# A nanobody against a winged-helix protein from Haloarculaceae

The target's only tyrosine sits on a strand in the binding site, between a short loop and a helix bearing acidic side chains. The target is a winged helix-turn-helix transcription repressor HrcA DNA-binding domain-containing protein from Haloarculaceae, possibly just one domain of it, and the binder is a nanobody.

Target sequence: MSPSPHSVLVTIVERTRETGEAVTAREIALAIDASEAALDEPIDALCACDLLEATARGYRPTVTAHELLALDVDFEDVLVVDVVEE

Starting nanobody: QVQLQESGGGLVQAGGSLRLSCTTSGLTYRISILSWFRQAPGEEREFVGAIAKSSDDTDYADSVKGRFTISRDNAKNTFYLQMNSLKTEDTAVYYCAAGRGAGSRDAEDYDYWGQGTQVTVSS

This is the structural model for those sequences.
Amino acid sequence: MSPSPHSVLVTIVERTRETGEAVTAREIALAIDASEAALDEPIDALCACDLLEATARGYRPTVTAHELLALDVDFEDVLVVDVVEE
Amino acid sequence: QVQLQESGGGLVQAGGSLRLSCTTSGLTYRISILSWFRQAPGEEREFVGAIAKSSDDTDYADSVKGRFTISRDNAKNTFYLQMNSLKTEDTAVYYCAAGRGAGSRDAEDYDYWGQGTQVTVSS
């Protein structure tokens, strides 16, 4: 099963909120019951849209990601069109 | 194409210091982590440490923490491994690597590798 970028981002935000730590691809894969290979594309998309930051200790949501999730907007529109409600 | 090249290896006495350099070229946007590994004869490659490509965030193996430091000079496309208080067990071939594997210490998650530079620590 190929996880959506939205489900991956929500998972990372939740785990980061719980632990205060960056989250590895292995940890994400375990949390959503997917392979690490299945995460390559959603993670690339999230990084390209400035919703995730890759650090030496794992992935961390950006301020943009937190702001986006706080807004009631269509997540798919953000990934395809860089639309940020003003 | 992505290329990595190590330099700075050599022979050093225990308690001494040595700085390795890894010059990079052709890094793509998918590469986010730069790392050092080492391999002693007859052993598997061992993670030494990593630095994020775009920040100063670092991670170190417990065996080198407090003795080794990774830094980066983006103007020179080079990152460094400063090794202090060297021990004979630090003797190995040191490799630099680049990959997308944020938080990974597994060599298999790194796509690009240098040729290695020998570090020998004598007592």

All structures and binding effects here are computed, and would need confirming by experiment. Residues are numbered sequentially along each chain, not by an antibody scheme. Each variant is compared with the parent sequence, meaning the best design up to that point.

At the start, the binder's CDR2 lies against target Thr55, Ala56 and Arg57, while CDR1 reaches Asp44 and Thr55. CDR3 runs past target Tyr59 and forms salt bridges with Arg26, Asp40 and Asp44.

## The acidic helix and the neighbouring loop

What does Gly101Asp in CDR3 do?

Result: Predicted affinity is higher, and the change is kept. Glycine has no stable contact with the target, whereas the aspartate sits near target Glu36 and Asp40. Like charges should repel, so the contacts do not explain the gain. Replacing a flexible glycine may help to set the loop's shape.

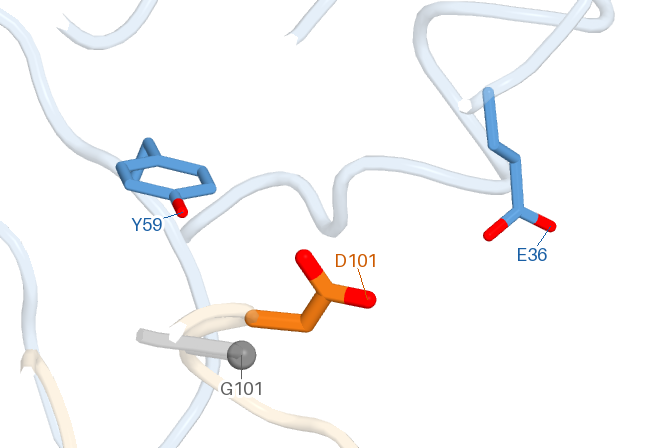
Gly101Asp is shown with the old residue in gray, the new one in orange, and target Glu36 and Tyr59 in blue. In every panel, a dashed line is a polar contact in that particular model; the text counts only contacts that most of the models share.

How does CDR2 respond to Ala52Pro?

Result: The variant is far less likely to bind, by the model, and Ala52 stays. Alanine rests against target Thr55. Proline also reaches Ala56, and binder Asp101 picks up target Ala25, but binder Asp57 loses its hydrogen bond to the Ala56 backbone. Proline's rigid ring may distort CDR2 at a cost that the added packing cannot repay.

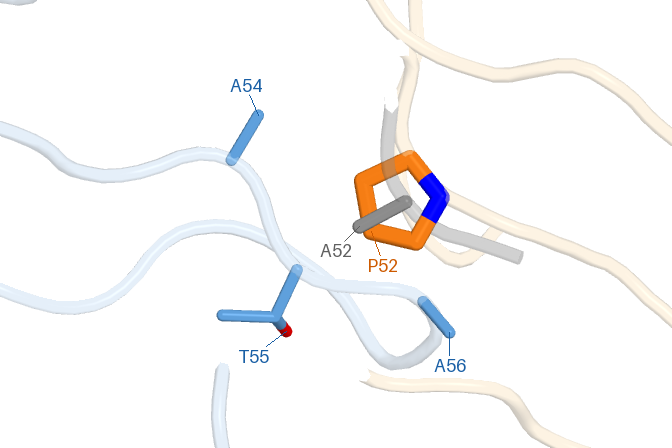
Ala52Pro is shown beside target Ala54, Thr55 and Ala56.

What follows from Arg30His in CDR1?

Result: This change is predicted to be helpful and joins Asp101 in the parent sequence. Arginine lies against target Asp44 and forms a salt bridge with it, while histidine makes a hydrogen bond to the same residue. A compact polar partner seems to suit this aspartate, perhaps because it gives up less freedom on binding.

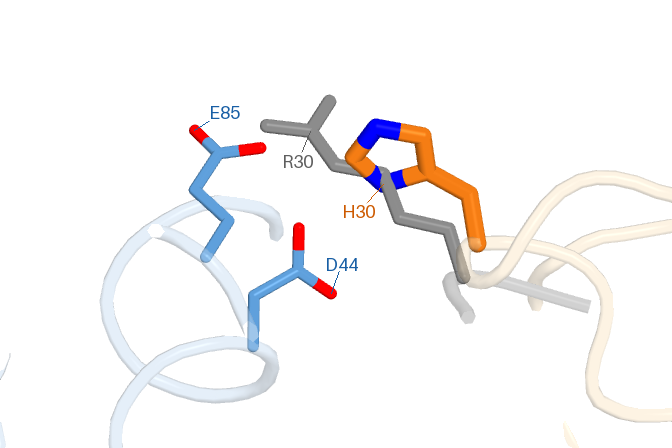
Arg30His appears with target Asp44 and Glu85.

What happens when CDR3 takes Ser104Tyr?

Result: Predicted affinity is much lower, so serine is retained. Neither side chain holds a lasting contact with the target, yet the variant docks differently. The large ring may alter how CDR3 folds, though no direct contact accounts for the loss.

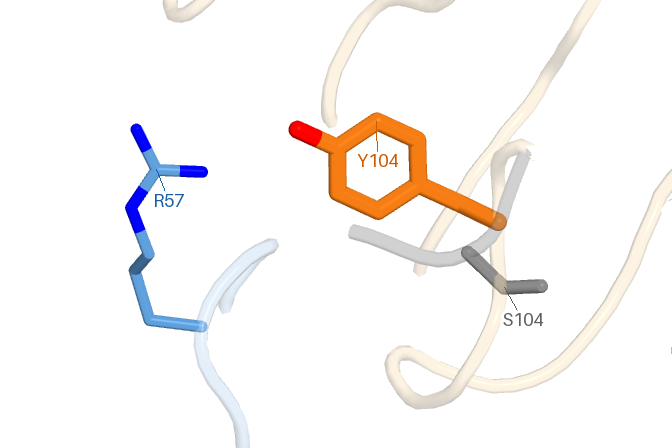
Ser104Tyr is drawn with target Arg57, the old binder superimposed on the new pose.

What is the effect of reversing a CDR3 charge with Arg100Asp?

Result: The change is predicted to be harmful and is dropped. Arginine lies along target Asp40 and forms salt bridges with both Asp40 and Asp44. Aspartate keeps only the backbone hydrogen bond to target Tyr59, and binder Asp57 stops packing against target Ala56. Binder Asp101 is no longer close to Asp40, but that relief apparently cannot replace a positive charge facing the acidic helix.

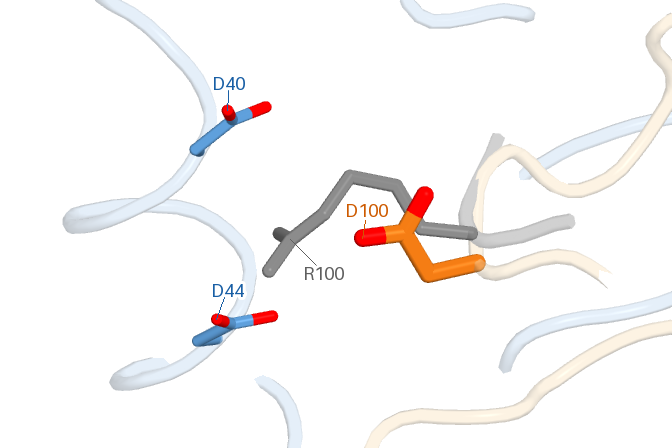
Arg100Asp is shown opposite target Asp40 and Asp44.

## The CDR1 side of the interface

How does the larger ring of Tyr29Trp fare?

Result: Predicted affinity is about the same, and the parent sequence stands. Tyrosine has no consistent partner, whereas tryptophan leans on target Asp44. Binder Asp109 also gains a salt bridge to target Arg26, but together these additions bring no clear benefit.

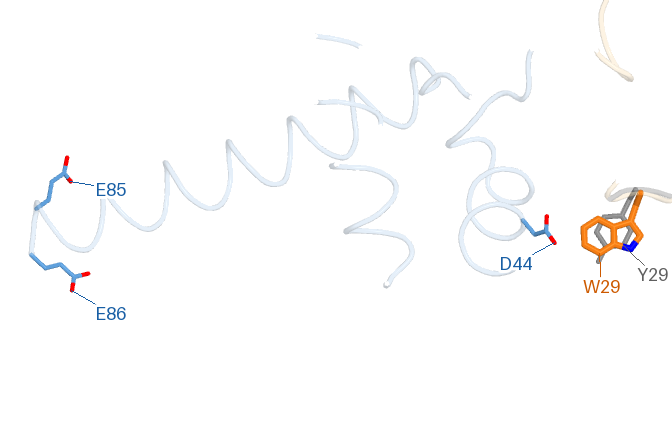
Tyr29Trp appears with target Asp44, Glu85 and Glu86.

What comes of the polar-to-hydrophobic change Ser32Ile?

Result: By the model, this variant is much less likely to bind, and it is set aside. Serine only grazes target Ala54 and Tyr59, while isoleucine packs against both. Elsewhere, binder Asp57 gains contact with target Thr55 and binder Asp109 pairs with target Arg26, but binder Arg100 loses its packing and salt bridge with target Asp40. The extra bulk may displace that arginine from a more valuable interaction.

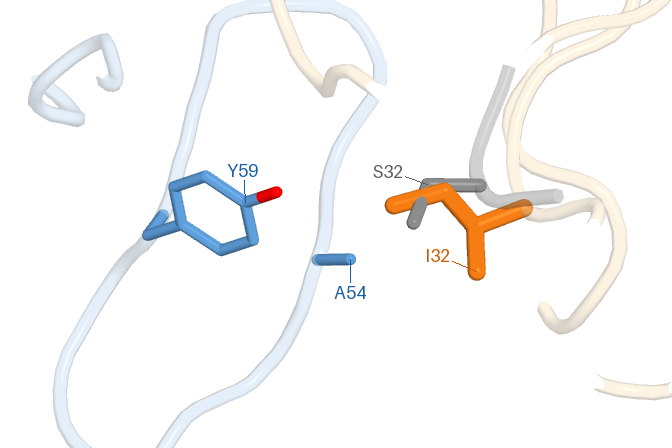
Ser32Ile is drawn against target Ala54 and Tyr59.

And what of a smaller ring, as in Tyr29His?

Result: The change is predicted to be harmless but no improvement, so Tyr29 remains. Histidine reaches Glu86 at the target's C-terminus, a contact that tyrosine lacks, and the bridge from binder Asp109 to target Arg26 appears again. Since tyrosine, tryptophan and histidine fare alike, the choice of ring seems to matter little here.

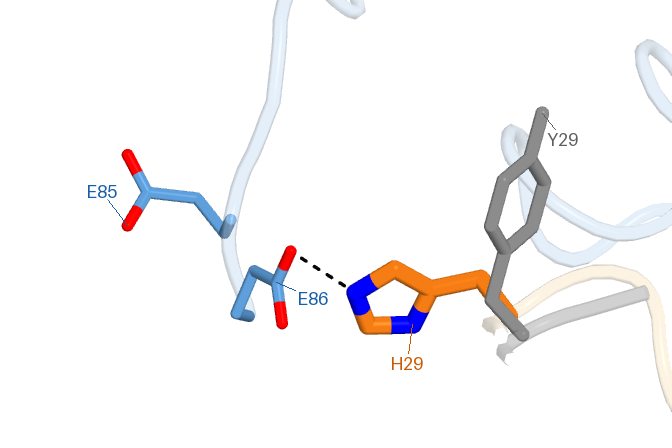
Tyr29His is shown near target Glu85 and Glu86.

## Where CDR3 meets the target loop

What does adding a charge through Gly103Asp do?

Result: Predicted affinity is far lower, and the change is discarded. In the parent sequence, glycine lightly brushes target Thr24 and the stretch from Thr55 to Gly58. With aspartate, the binder cannot be placed reliably, so there are no new contacts to interpret. Either charge or size could be responsible.

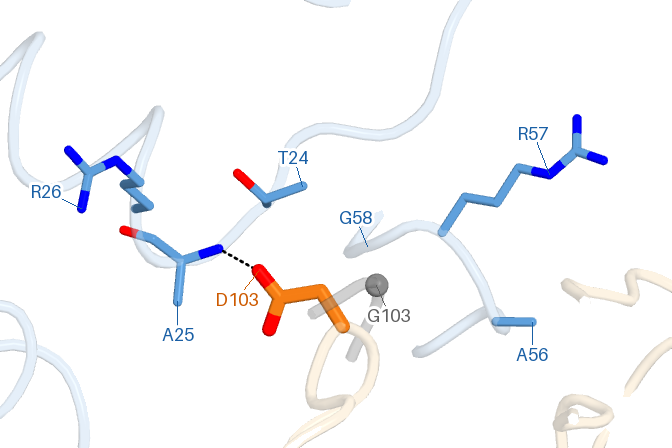
Gly103Asp is drawn among target Thr24, Ala25, Arg26, Ala56, Arg57 and Gly58.

How does the uncharged alternative, Gly103Thr, compare with the parent sequence?

Result: It is predicted to be very harmful, and glycine stays. The light contacts along the target loop again give way to an uncertain docking. Threonine is neutral, so negative charge alone cannot explain both losses.

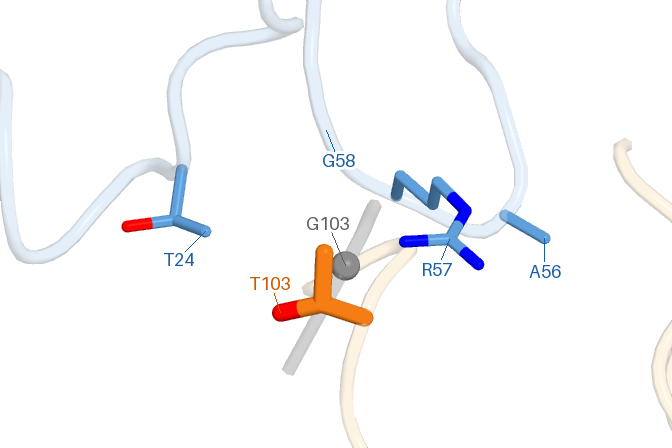
Gly103Thr appears with target Thr24, Ala56, Arg57 and Gly58.

What happens with a ring at this position, in Gly103His?

Result: The model makes this variant far less likely to bind, and Gly103 is again retained. No dependable binding arrangement emerges. Acidic, branched and aromatic replacements all fare badly, suggesting that the close approach to the target leaves no room for a side chain, or that CDR3 needs backbone angles accessible mainly to glycine.

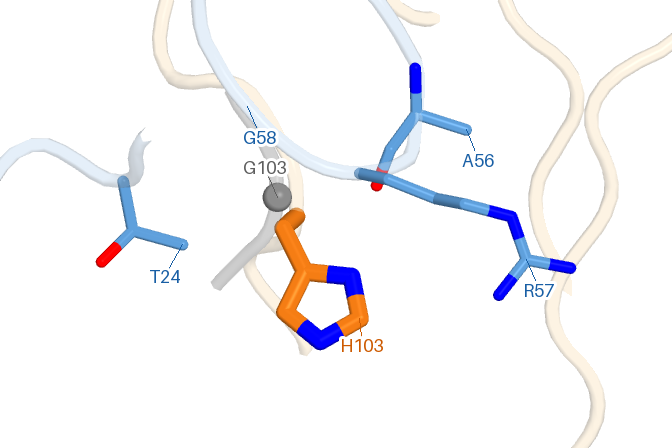
Gly103His is shown beside target Thr24, Ala56, Arg57 and Gly58.

## Around target Thr55 and Ala56

What does lengthening a CDR2 side chain with Asp57Glu do?

Result: Predicted affinity is essentially unchanged, so Asp57 is kept. Both acids touch target Ala56 and hydrogen-bond to its backbone. Glutamate adds packing and a hydrogen bond with target Thr55, and moves the salt bridge from target Arg57 to Arg60. The trade looks roughly even, with either acid finding an arginine.

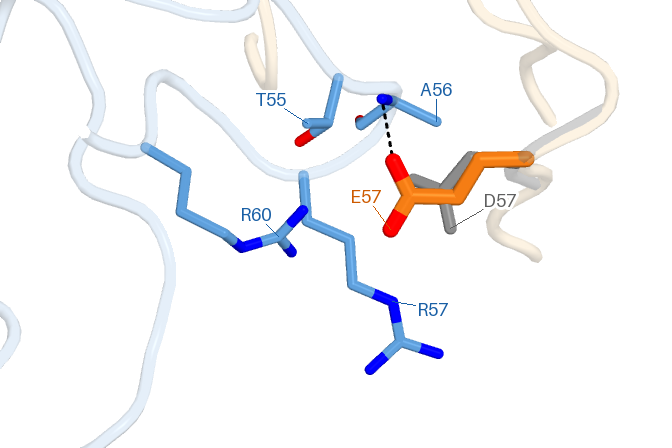
Asp57Glu is drawn with target Thr55, Ala56, Arg57 and Arg60.

How does Ser55Ile, also in CDR2, turn out?

Result: The variant is more likely to bind, by the model, and becomes the parent sequence. Serine has no persistent contact, while isoleucine lies against Glu53 and Thr55 on the target strand. It plausibly covers the nonpolar parts of those side chains, the glutamate's methylenes and the threonine's methyl. Binder Asp57 loses its packing against target Ala56, and binder Asp109 gains the bridge to target Arg26. That bridge also appears in variants that do not improve, so the new packing is the likelier cause.

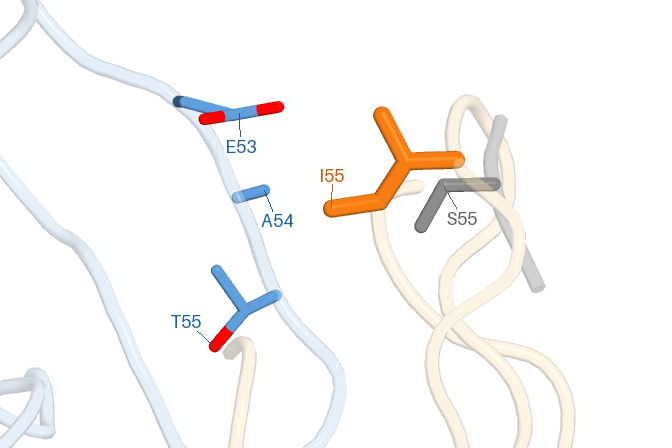
Ser55Ile appears alongside target Glu53, Ala54 and Thr55.

With Ile55 in place, what does the CDR3 change Ser104Tyr do?

Result: Once more it is predicted to be very harmful and is not adopted. Serine still has no regular partner on the target, and this time the tyrosine variant has no trustworthy placement. A large loss in both backgrounds suggests that the bulky ring disturbs the loop itself.

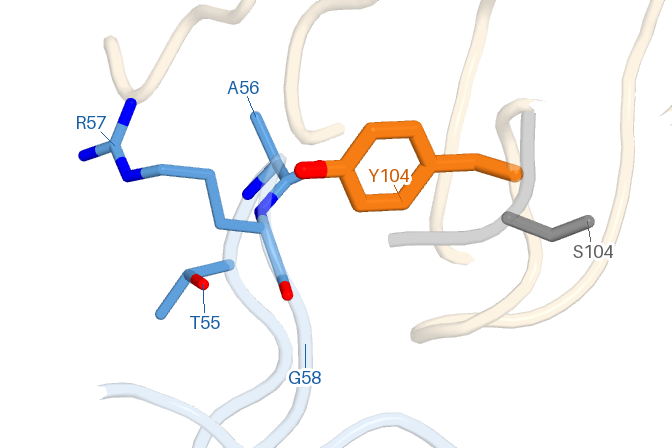
The Ser104Tyr variant is superimposed on the earlier design's pose, with target Thr55, Ala56, Arg57 and Gly58.

What is the effect of an extra methyl group in CDR2, through Ser54Thr?

Result: Predicted affinity hardly moves, and the parent sequence is unchanged. Neither serine nor threonine engages the target consistently, so the methyl probably has nothing to pack against.

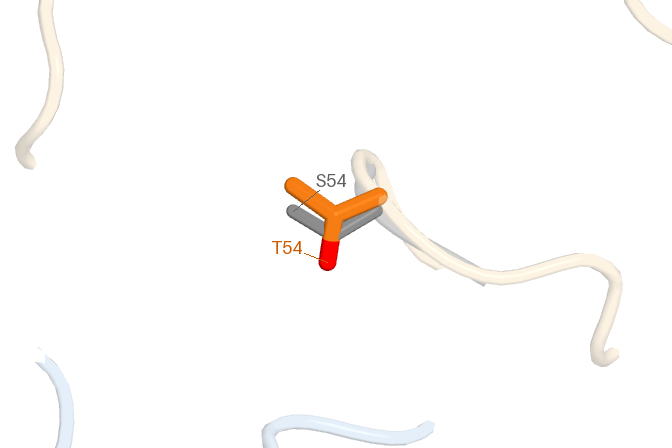
Ser54Thr is shown with no target residue near enough to draw.

What follows from shortening a CDR1 side chain with Ile33Ala?

Result: Predicted affinity is much lower, and Ile33 stays. Isoleucine rests on target Ala56, a contact that alanine loses. CDR2 loosens too: binder Ile55 leaves target Glu53, and target Arg57 loses both its salt bridge with binder Asp57 and its backbone hydrogen bond with binder Thr58. Binder Tyr29 instead meets target Asp44, Cys47 and Ala48. Isoleucine thus seems to brace the binder against the target loop, and without it the binder may tip toward the helix.

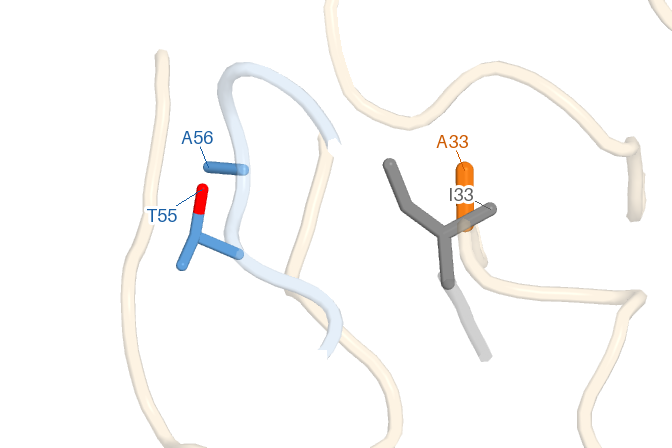
Ile33Ala is drawn with target Thr55 and Ala56.

## The whole interface

The best design carries Arg30His, Ser55Ile and Gly101Asp. Its predicted affinity is far higher than that of the starting nanobody, although confidence in the modelled interface is only moderate.

Final nanobody: QVQLQESGGGLVQAGGSLRLSCTTSGLTYHISILSWFRQAPGEEREFVGAIAKSIDDTDYADSVKGRFTISRDNAKNTFYLQMNSLKTEDTAVYYCAAGRDAGSRDAEDYDYWGQGTQVTVSS

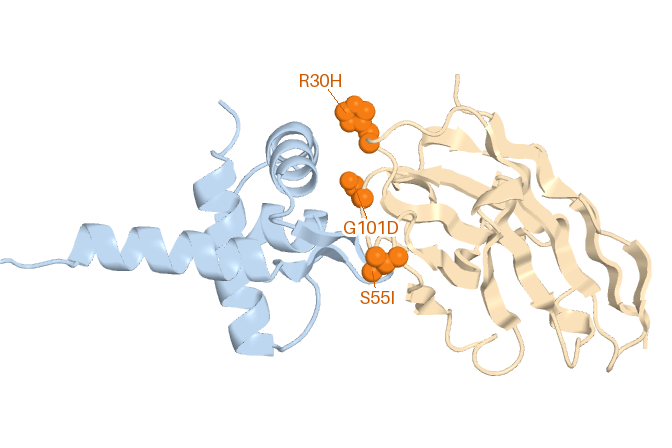
The final complex shows the target in pale blue and the binder in pale orange, with side chains that differ from the start as orange spheres.

Along the target's acidic helix, the predictions favor a positive side chain at binder position 100, pairing with target Asp40 and Asp44, and a compact hydrogen-bonding histidine at 30. They also prefer aspartate to glycine at 101, for reasons the contacts leave open.

Against the target's strand and loop, they favor hydrophobic packing from binder Ile33 and Ile55, with an acid of either length at binder position 57. Binder Ala102 against target Tyr59 and binder Asp106 paired with target Arg26 also belong to the modelled interface, though neither is varied. Binder positions 29 and 54 tolerate the similar residues tried.

The binder changes to avoid, by these predictions, are a side chain at Gly103, tyrosine at 104, isoleucine's bulk at 32, proline at 52, an acid at 100, and trimming Ile33 to alanine.